# Substitutions in a minibinder against a Chloroflexota PIN domain protein

The surface covered by this binder lies on a PIN domain-containing protein from Chloroflexota. It is formed mainly by two helical stretches and their adjoining loops, with leucine, alanine and tyrosine side chains among polar and charged neighbours.

Target sequence: MAQRSLRIFVDTSVIIAAVLSPSGGARQVFLLGEAGILHLIVGSNVLREADEVVRRKIPESLPLLAQLLTASHIETSRKPTEKESKTAQTHVLYLPDALVLAEAIATQPDWFITHDKEHFLNQRSNMQLSFAIGTPGDLILAIKANYRDS

Starting binder, 67 residues: QEFFKDSSEKKKELIKKLKEFLAASGDRPELSRIILSAFKKLISKAKKKDLEKVFKAFQKVVKILFN

In silico complex, binder last:
């Protein structure tokens, strides 16, 4: 029985971590996307923010950012509806993070991956969303666990 | 020139190498099935000159998921 690829919404912190760390979990997730094992998705606000951060802080890494996004076949999500934006704001007060969460909700992913402890990881038990929230490492561990029972 | 036949035979040989590498990496039939399925697609579309790069990517994926 064929399984579809897990749909992974990637936030800005994970993209930046993938640029900065060639052996880290974020970079590994991008490699799994390149292989087609994972289906990676970002919102337009995530892309804009990632581009801005790299241009400002590590402009020499702009070619690597472009390479990671292209090679992973990353999909850009549609714009969230007003209802999806309002739903995100019930979970996240800080507006920039609420916009990213709204983009994730619009995607209907299996996972939202982030390194943001304050606004996402520490609050995830209070969010009743249809998808898992975790780090790239959490995702990789979950993939391994789901297929260890042979 | 035997491009299509050589390419098809090299792709079959590579798939055999992938299966042997997976078997040697551990008894993980579900992970092996998923990885093999993904890389069969990549190999099917790859040019002969890129097959070594595909195999290197395959080895990295196995290390991530089997480790």

The binder met the target through its second and third helices and its C-terminal tail. Every structure and outcome here was computed, and none was measured. Each round made one substitution in the best design so far, called the reference, which was initially the starting binder.

## Round 1: I35Q

Binder Ile35, in helix 2, only grazed target Ile37. With I35Q engineered in, the target was predicted to find the binder a far looser partner. No reliable pose emerged. So slight a contact hardly explained the loss, but isoleucine may have supported the binder's own hydrophobic packing in a way polar glutamine could not.

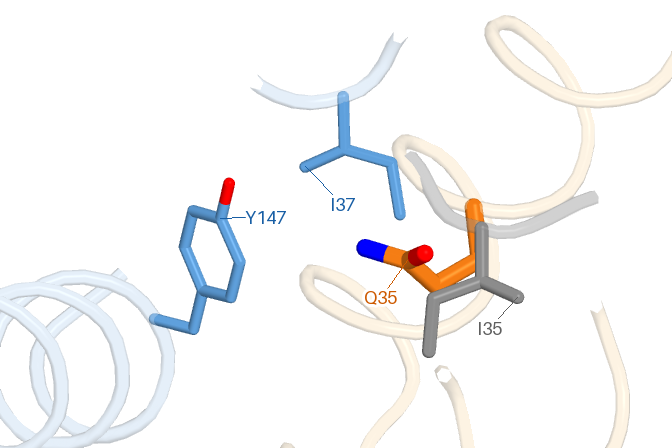
I35Q near target Ile37 and Tyr147, with the old side chain gray, the new one orange and target residues blue. Here and below, any dashes link polar atoms that lie close in one sampled model; only those that persist from model to model count as bonds in the text.

## Round 2: I35E

The same Ile35, at the fringe of target Ile37, became glutamate. Relative to the reference, I35E was predicted to bind far worse, and again the complex could not be modelled with confidence. Amide and acid had fared alike, suggesting that lost hydrophobic character mattered more than charge.

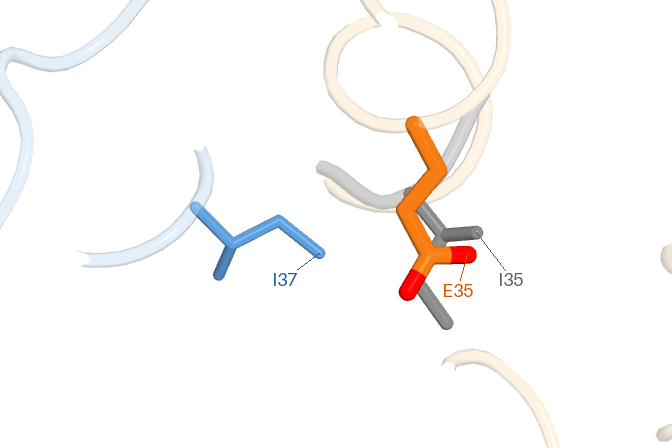
I35E beside target Ile37.

## Round 3: L31F

Binder Leu31, in helix 2, rested against target Tyr147. When it came to L31F, predicted binding got much worse. Phenylalanine still touched Tyr147, so the contacts gave no clear cause. A rigid ring may have fitted poorly in space suited to leucine.

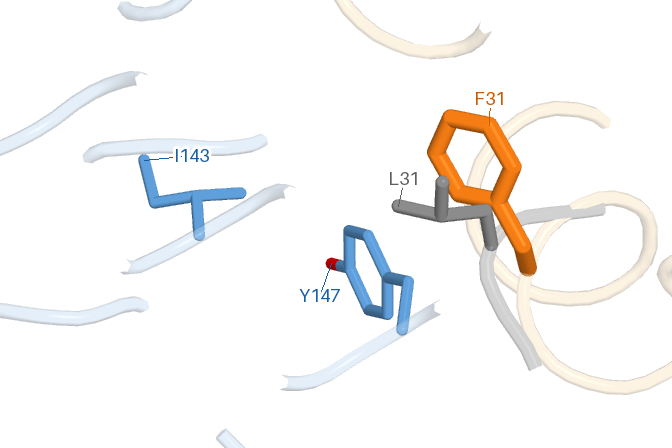
L31F with target Ile143 and Tyr147.

## Round 4: A38G

Binder Ala38, in helix 2, brushed target Ala35 and Ile37. Glycine here was expected to make a far looser partner for the target. The binder had no dependable placement. Glycine removes a methyl group and frees the backbone, which could have weakened both local packing and the helix.

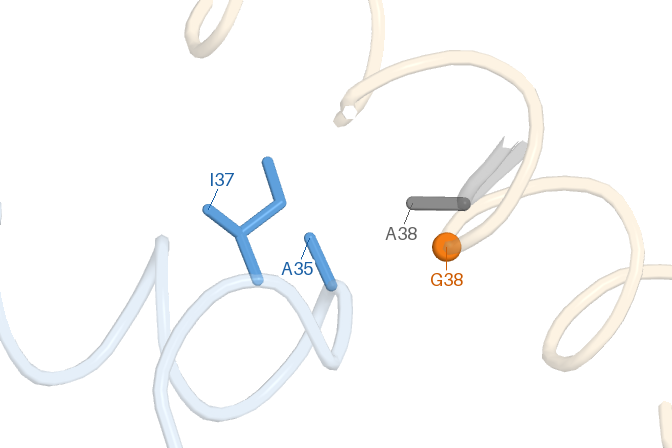
A38G with target Ala35 and Ile37.

## Round 5: K60M

Binder Lys60, in helix 3, lay against target Leu31. Compared with the reference, K60M was predicted to bind worse. Methionine kept that contact, while binder Pro29 reached target Asp149 and binder Glu30 came close to the same acid. That repulsion, or the loss of a polar tip at position 60, may have contributed.

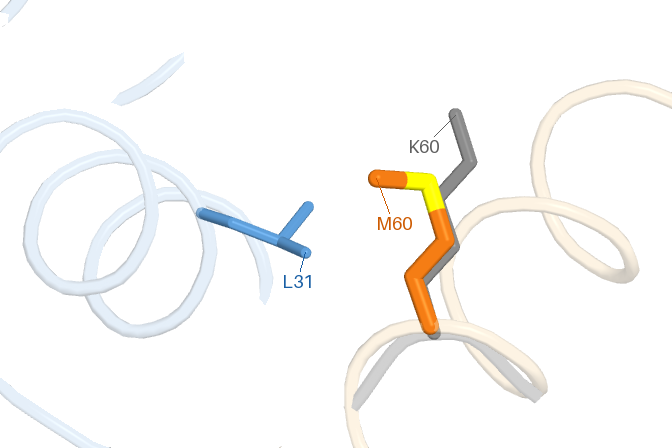
K60M beside target Leu31.

## Round 6: L65Y

Binder Leu65, late in helix 3, packed against target Leu32. With L65Y, computed binding fell sharply, and no trustworthy pose was found. Tyrosine's larger ring and hydroxyl were plausibly hard to accommodate against this aliphatic patch.

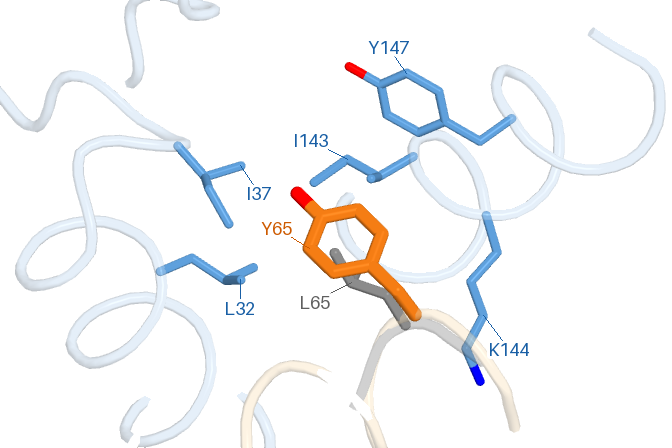
L65Y among target Leu32, Ile37, Ile143, Lys144 and Tyr147.

## Round 7: E2D

Binder Glu2, in the N-terminal loop, had no lasting contact with the target. With E2D built in, the target was predicted to find an essentially unchanged partner, and the reference was kept. Aspartate also stayed clear. Elsewhere, binder Pro29 met target Asp149, and binder Glu30 formed a backbone hydrogen bond with it despite their like charges. These distant shifts may have reflected variation in the modelled pose.

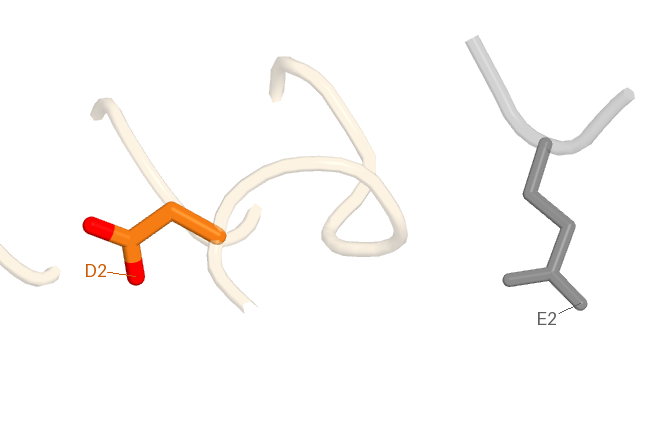
E2D, with the old binder laid onto the new pose and no target residue near enough to draw.

## Round 8: K60Q

Binder Lys60, which leaned on target Leu31, became glutamine. Relative to the reference, K60Q was expected to bind about the same, and it was not adopted. Glutamine scarcely reached that leucine, suggesting that neither close packing nor positive charge was essential here, provided the side chain stayed polar.

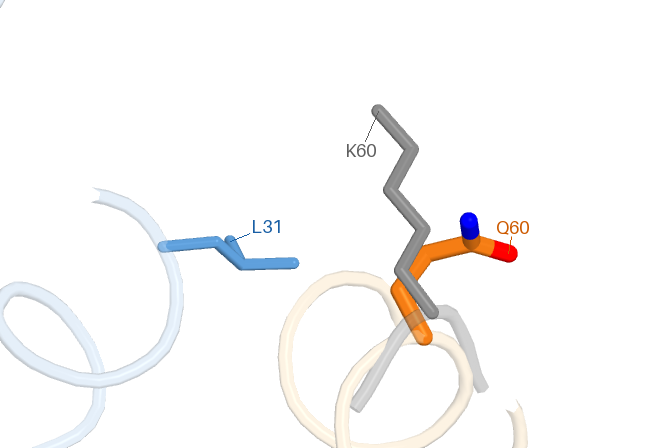
K60Q beside target Leu31.

## Round 9: K60V

Valine next replaced binder Lys60 opposite target Leu31. For K60V, predicted binding got far worse. Valine made only glancing contact, and binder Pro29 picked up target Asp149. Glutamine had loosened the same packing without penalty, so contacts did not explain the drop. The series suggested a preference for long polar side chains, with valine's poor helix propensity an added cost.

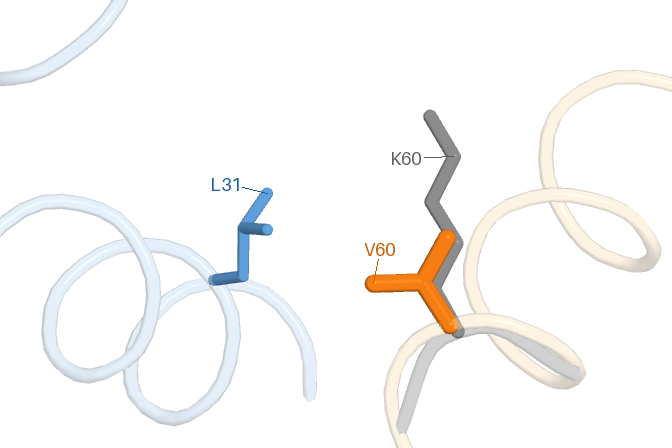
K60V beside target Leu31.

## Round 10: E30K

Binder Glu30, early in helix 2, packed against target Tyr147. Given E30K, the target was predicted to find the binder a tighter partner, and this design became the reference. Lys30 lay against target Asp149 and made a backbone hydrogen bond with it, while binder Pro29 also touched that residue. Similar contacts had brought no gain in round 7, so replacing a repelling charge with a complementary one was the likelier cause.

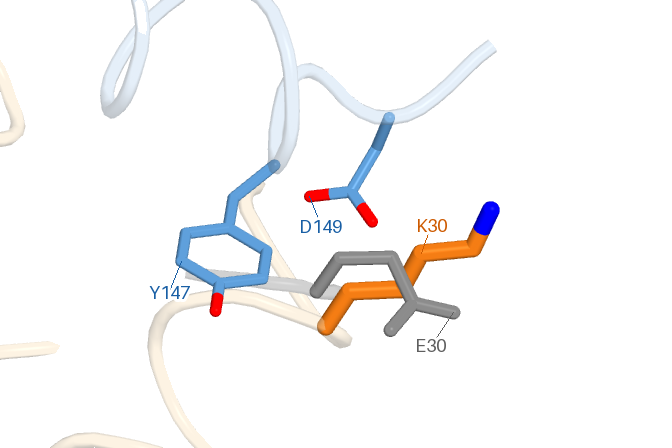
E30K with target Tyr147 and Asp149.

## Round 11: F58H

Binder Phe58, in helix 3, touched target Ala35. Against the E30K reference, F58H was predicted to bind better, and it was carried forward. Histidine preserved the packing and added a hydrogen bond to the backbone of Ala35. Binder Ala57 gained target Glu34, and binder Val61 shifted from target Leu31 toward Ala35. A smaller, polar ring seemed to suit a spot where backbone groups were available for bonding.

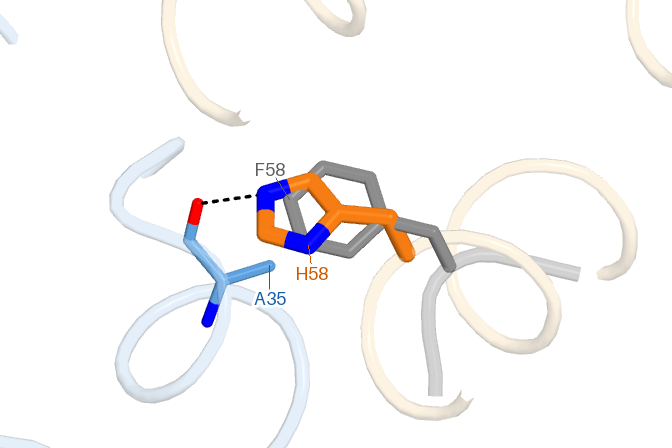
F58H beside target Ala35.

## Round 12: I64M

Binder Ile64, in helix 3, contacted target Gln28 and Leu31 and shared a backbone hydrogen bond with Lys144. As for I64M, predicted binding stayed roughly where it was, so isoleucine remained. Methionine kept the packing and added target Leu32 but lost the hydrogen bond. Binder Val61 regained target Leu31, and binder Leu65 met Lys144. The gains and the loss may have cancelled.

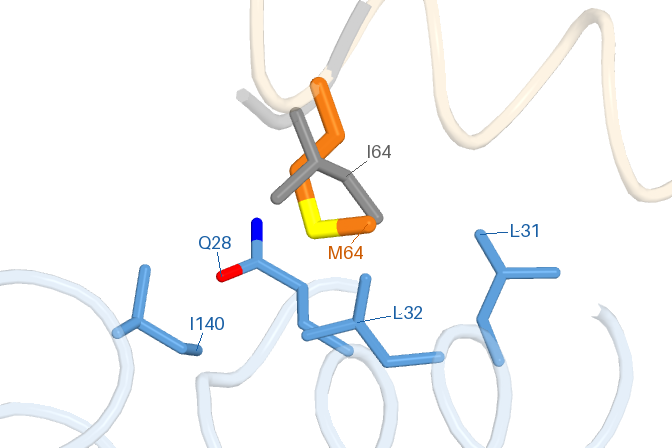
I64M among target Gln28, Leu31, Leu32 and Ile140.

## Round 13: I34L

Binder Ile34, in helix 2, sat against target Met1 and Tyr147. With I34L introduced, the target was expected to find a tighter partner, and the substitution joined E30K+F58H in the reference. Leucine kept Tyr147 and exchanged Met1 for Ile37. Branching farther from the backbone may have fitted it better between these side chains, and leucine also favors helices more than isoleucine does.

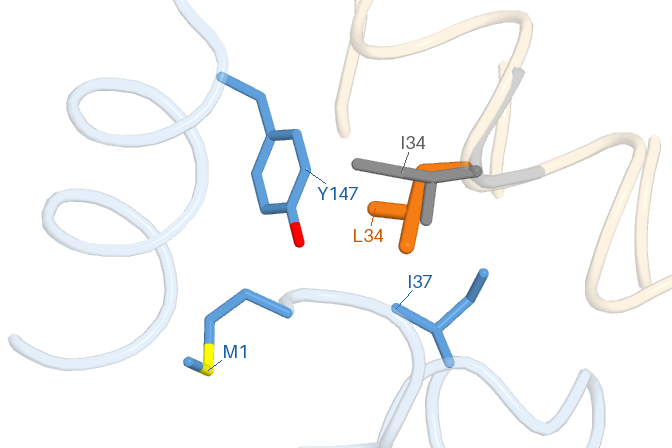
I34L with target Met1, Ile37 and Tyr147.

## Round 14: A57L

Binder Ala57, in helix 3, touched target Glu34. Relative to the reference, A57L was predicted to bind much the same, and it was set aside. Leucine reached target Leu31, Glu34 and Ala35. Binder Ala38, Phe39 and Lys60 gained contact with target Ile37, Ala35 and Leu31, respectively. However, binder His58 and Val61 both left Ala35, breaking the histidine's hydrogen bond. The added bulk apparently traded one set of interactions for another.

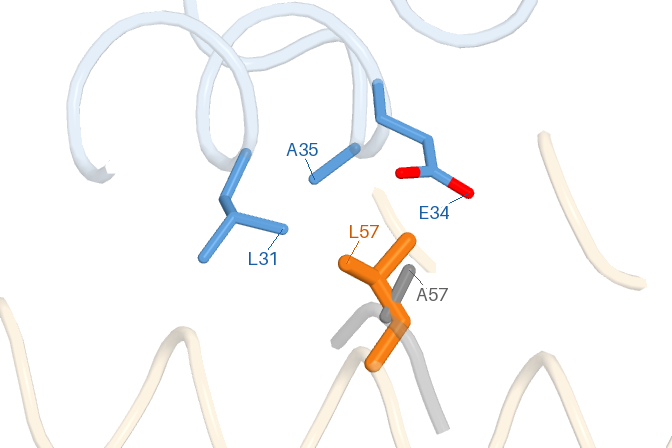
A57L with target Leu31, Glu34 and Ala35.

## Round 15: D50E

Binder Asp50, in helix 3, made no persistent target contact. Under D50E, computed binding stayed about level, and the reference stood. Glutamate did not engage the target either, consistent with a conservative change away from the interface.

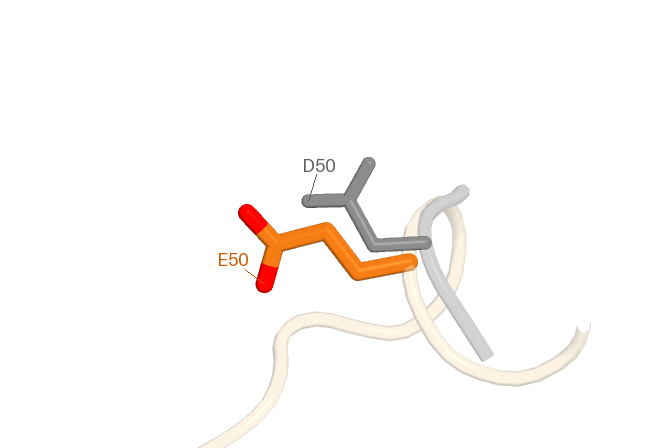
D50E, with no target residue close enough to draw.

## Round 16: L34F

Binder Leu34 lay against target Ile37 and Tyr147. With L34F in place, the target was predicted to find a looser partner, so leucine stayed. Phenylalanine kept both contacts, and binder Ala57 and Leu65 gained target Ala35 and Ile143, respectively. Binder Val61 lost target Ala35, and binder Ile64 lost its backbone hydrogen bond with Lys144. The larger ring may have nudged helix 3 into a poorer fit.

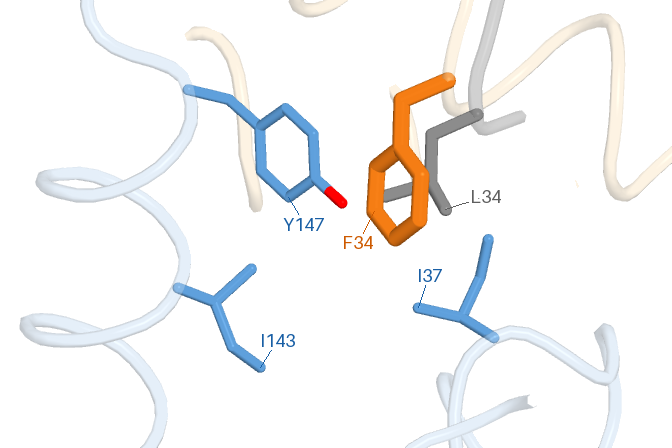
L34F with target Ile37, Ile143 and Tyr147.

## The resulting design

The best design carried E30K+I34L+F58H. It was predicted to bind far better than the starting binder, with a confidently modelled interface.

Final sequence: QEFFKDSSEKKKELIKKLKEFLAASGDRPKLSRLILSAFKKLISKAKKKDLEKVFKAHQKVVKILFN

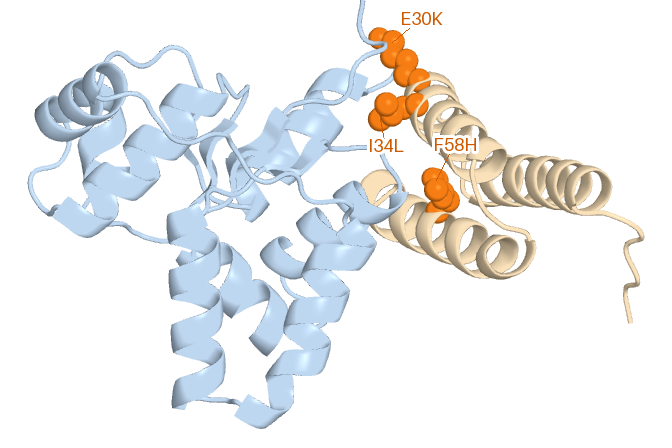
The whole final complex, with the target pale blue, the binder pale orange and side chains that differ from the start as orange spheres.

## What the predictions favored

This target favored an aliphatic centre with suitable polar partners at its edges. In helix 2, binder Leu31 and Leu34 packed against target Tyr147, with Leu34 also reaching Ile37, and Leu42 covered target Ala35. In helix 3, binder Val61, Ile64 and Leu65 spanned target Gln28, Leu31, Leu32, Ala35 and Ile37. Leucine was the preferred residue among those tried at binder positions 31, 34 and 65, while position 64 also accepted methionine.

At the edges, the predictions favored lysine at binder position 30, beside target Asp149 and Tyr147, and histidine at 58, able to bond to the backbone of target Ala35. Binder Ile64 and Asn67 made backbone hydrogen bonds with target Lys144. Binder position 60 did best with long, polar lysine or glutamine, and extra bulk at 57 brought no net benefit.

The binder features to avoid were aromatic rings at 31, 34 and 65, an acid at 30, and methionine or valine at 60. Polar replacements for Ile35 and glycine in place of Ala38 were also strongly disfavored, although both original residues had barely reached the target.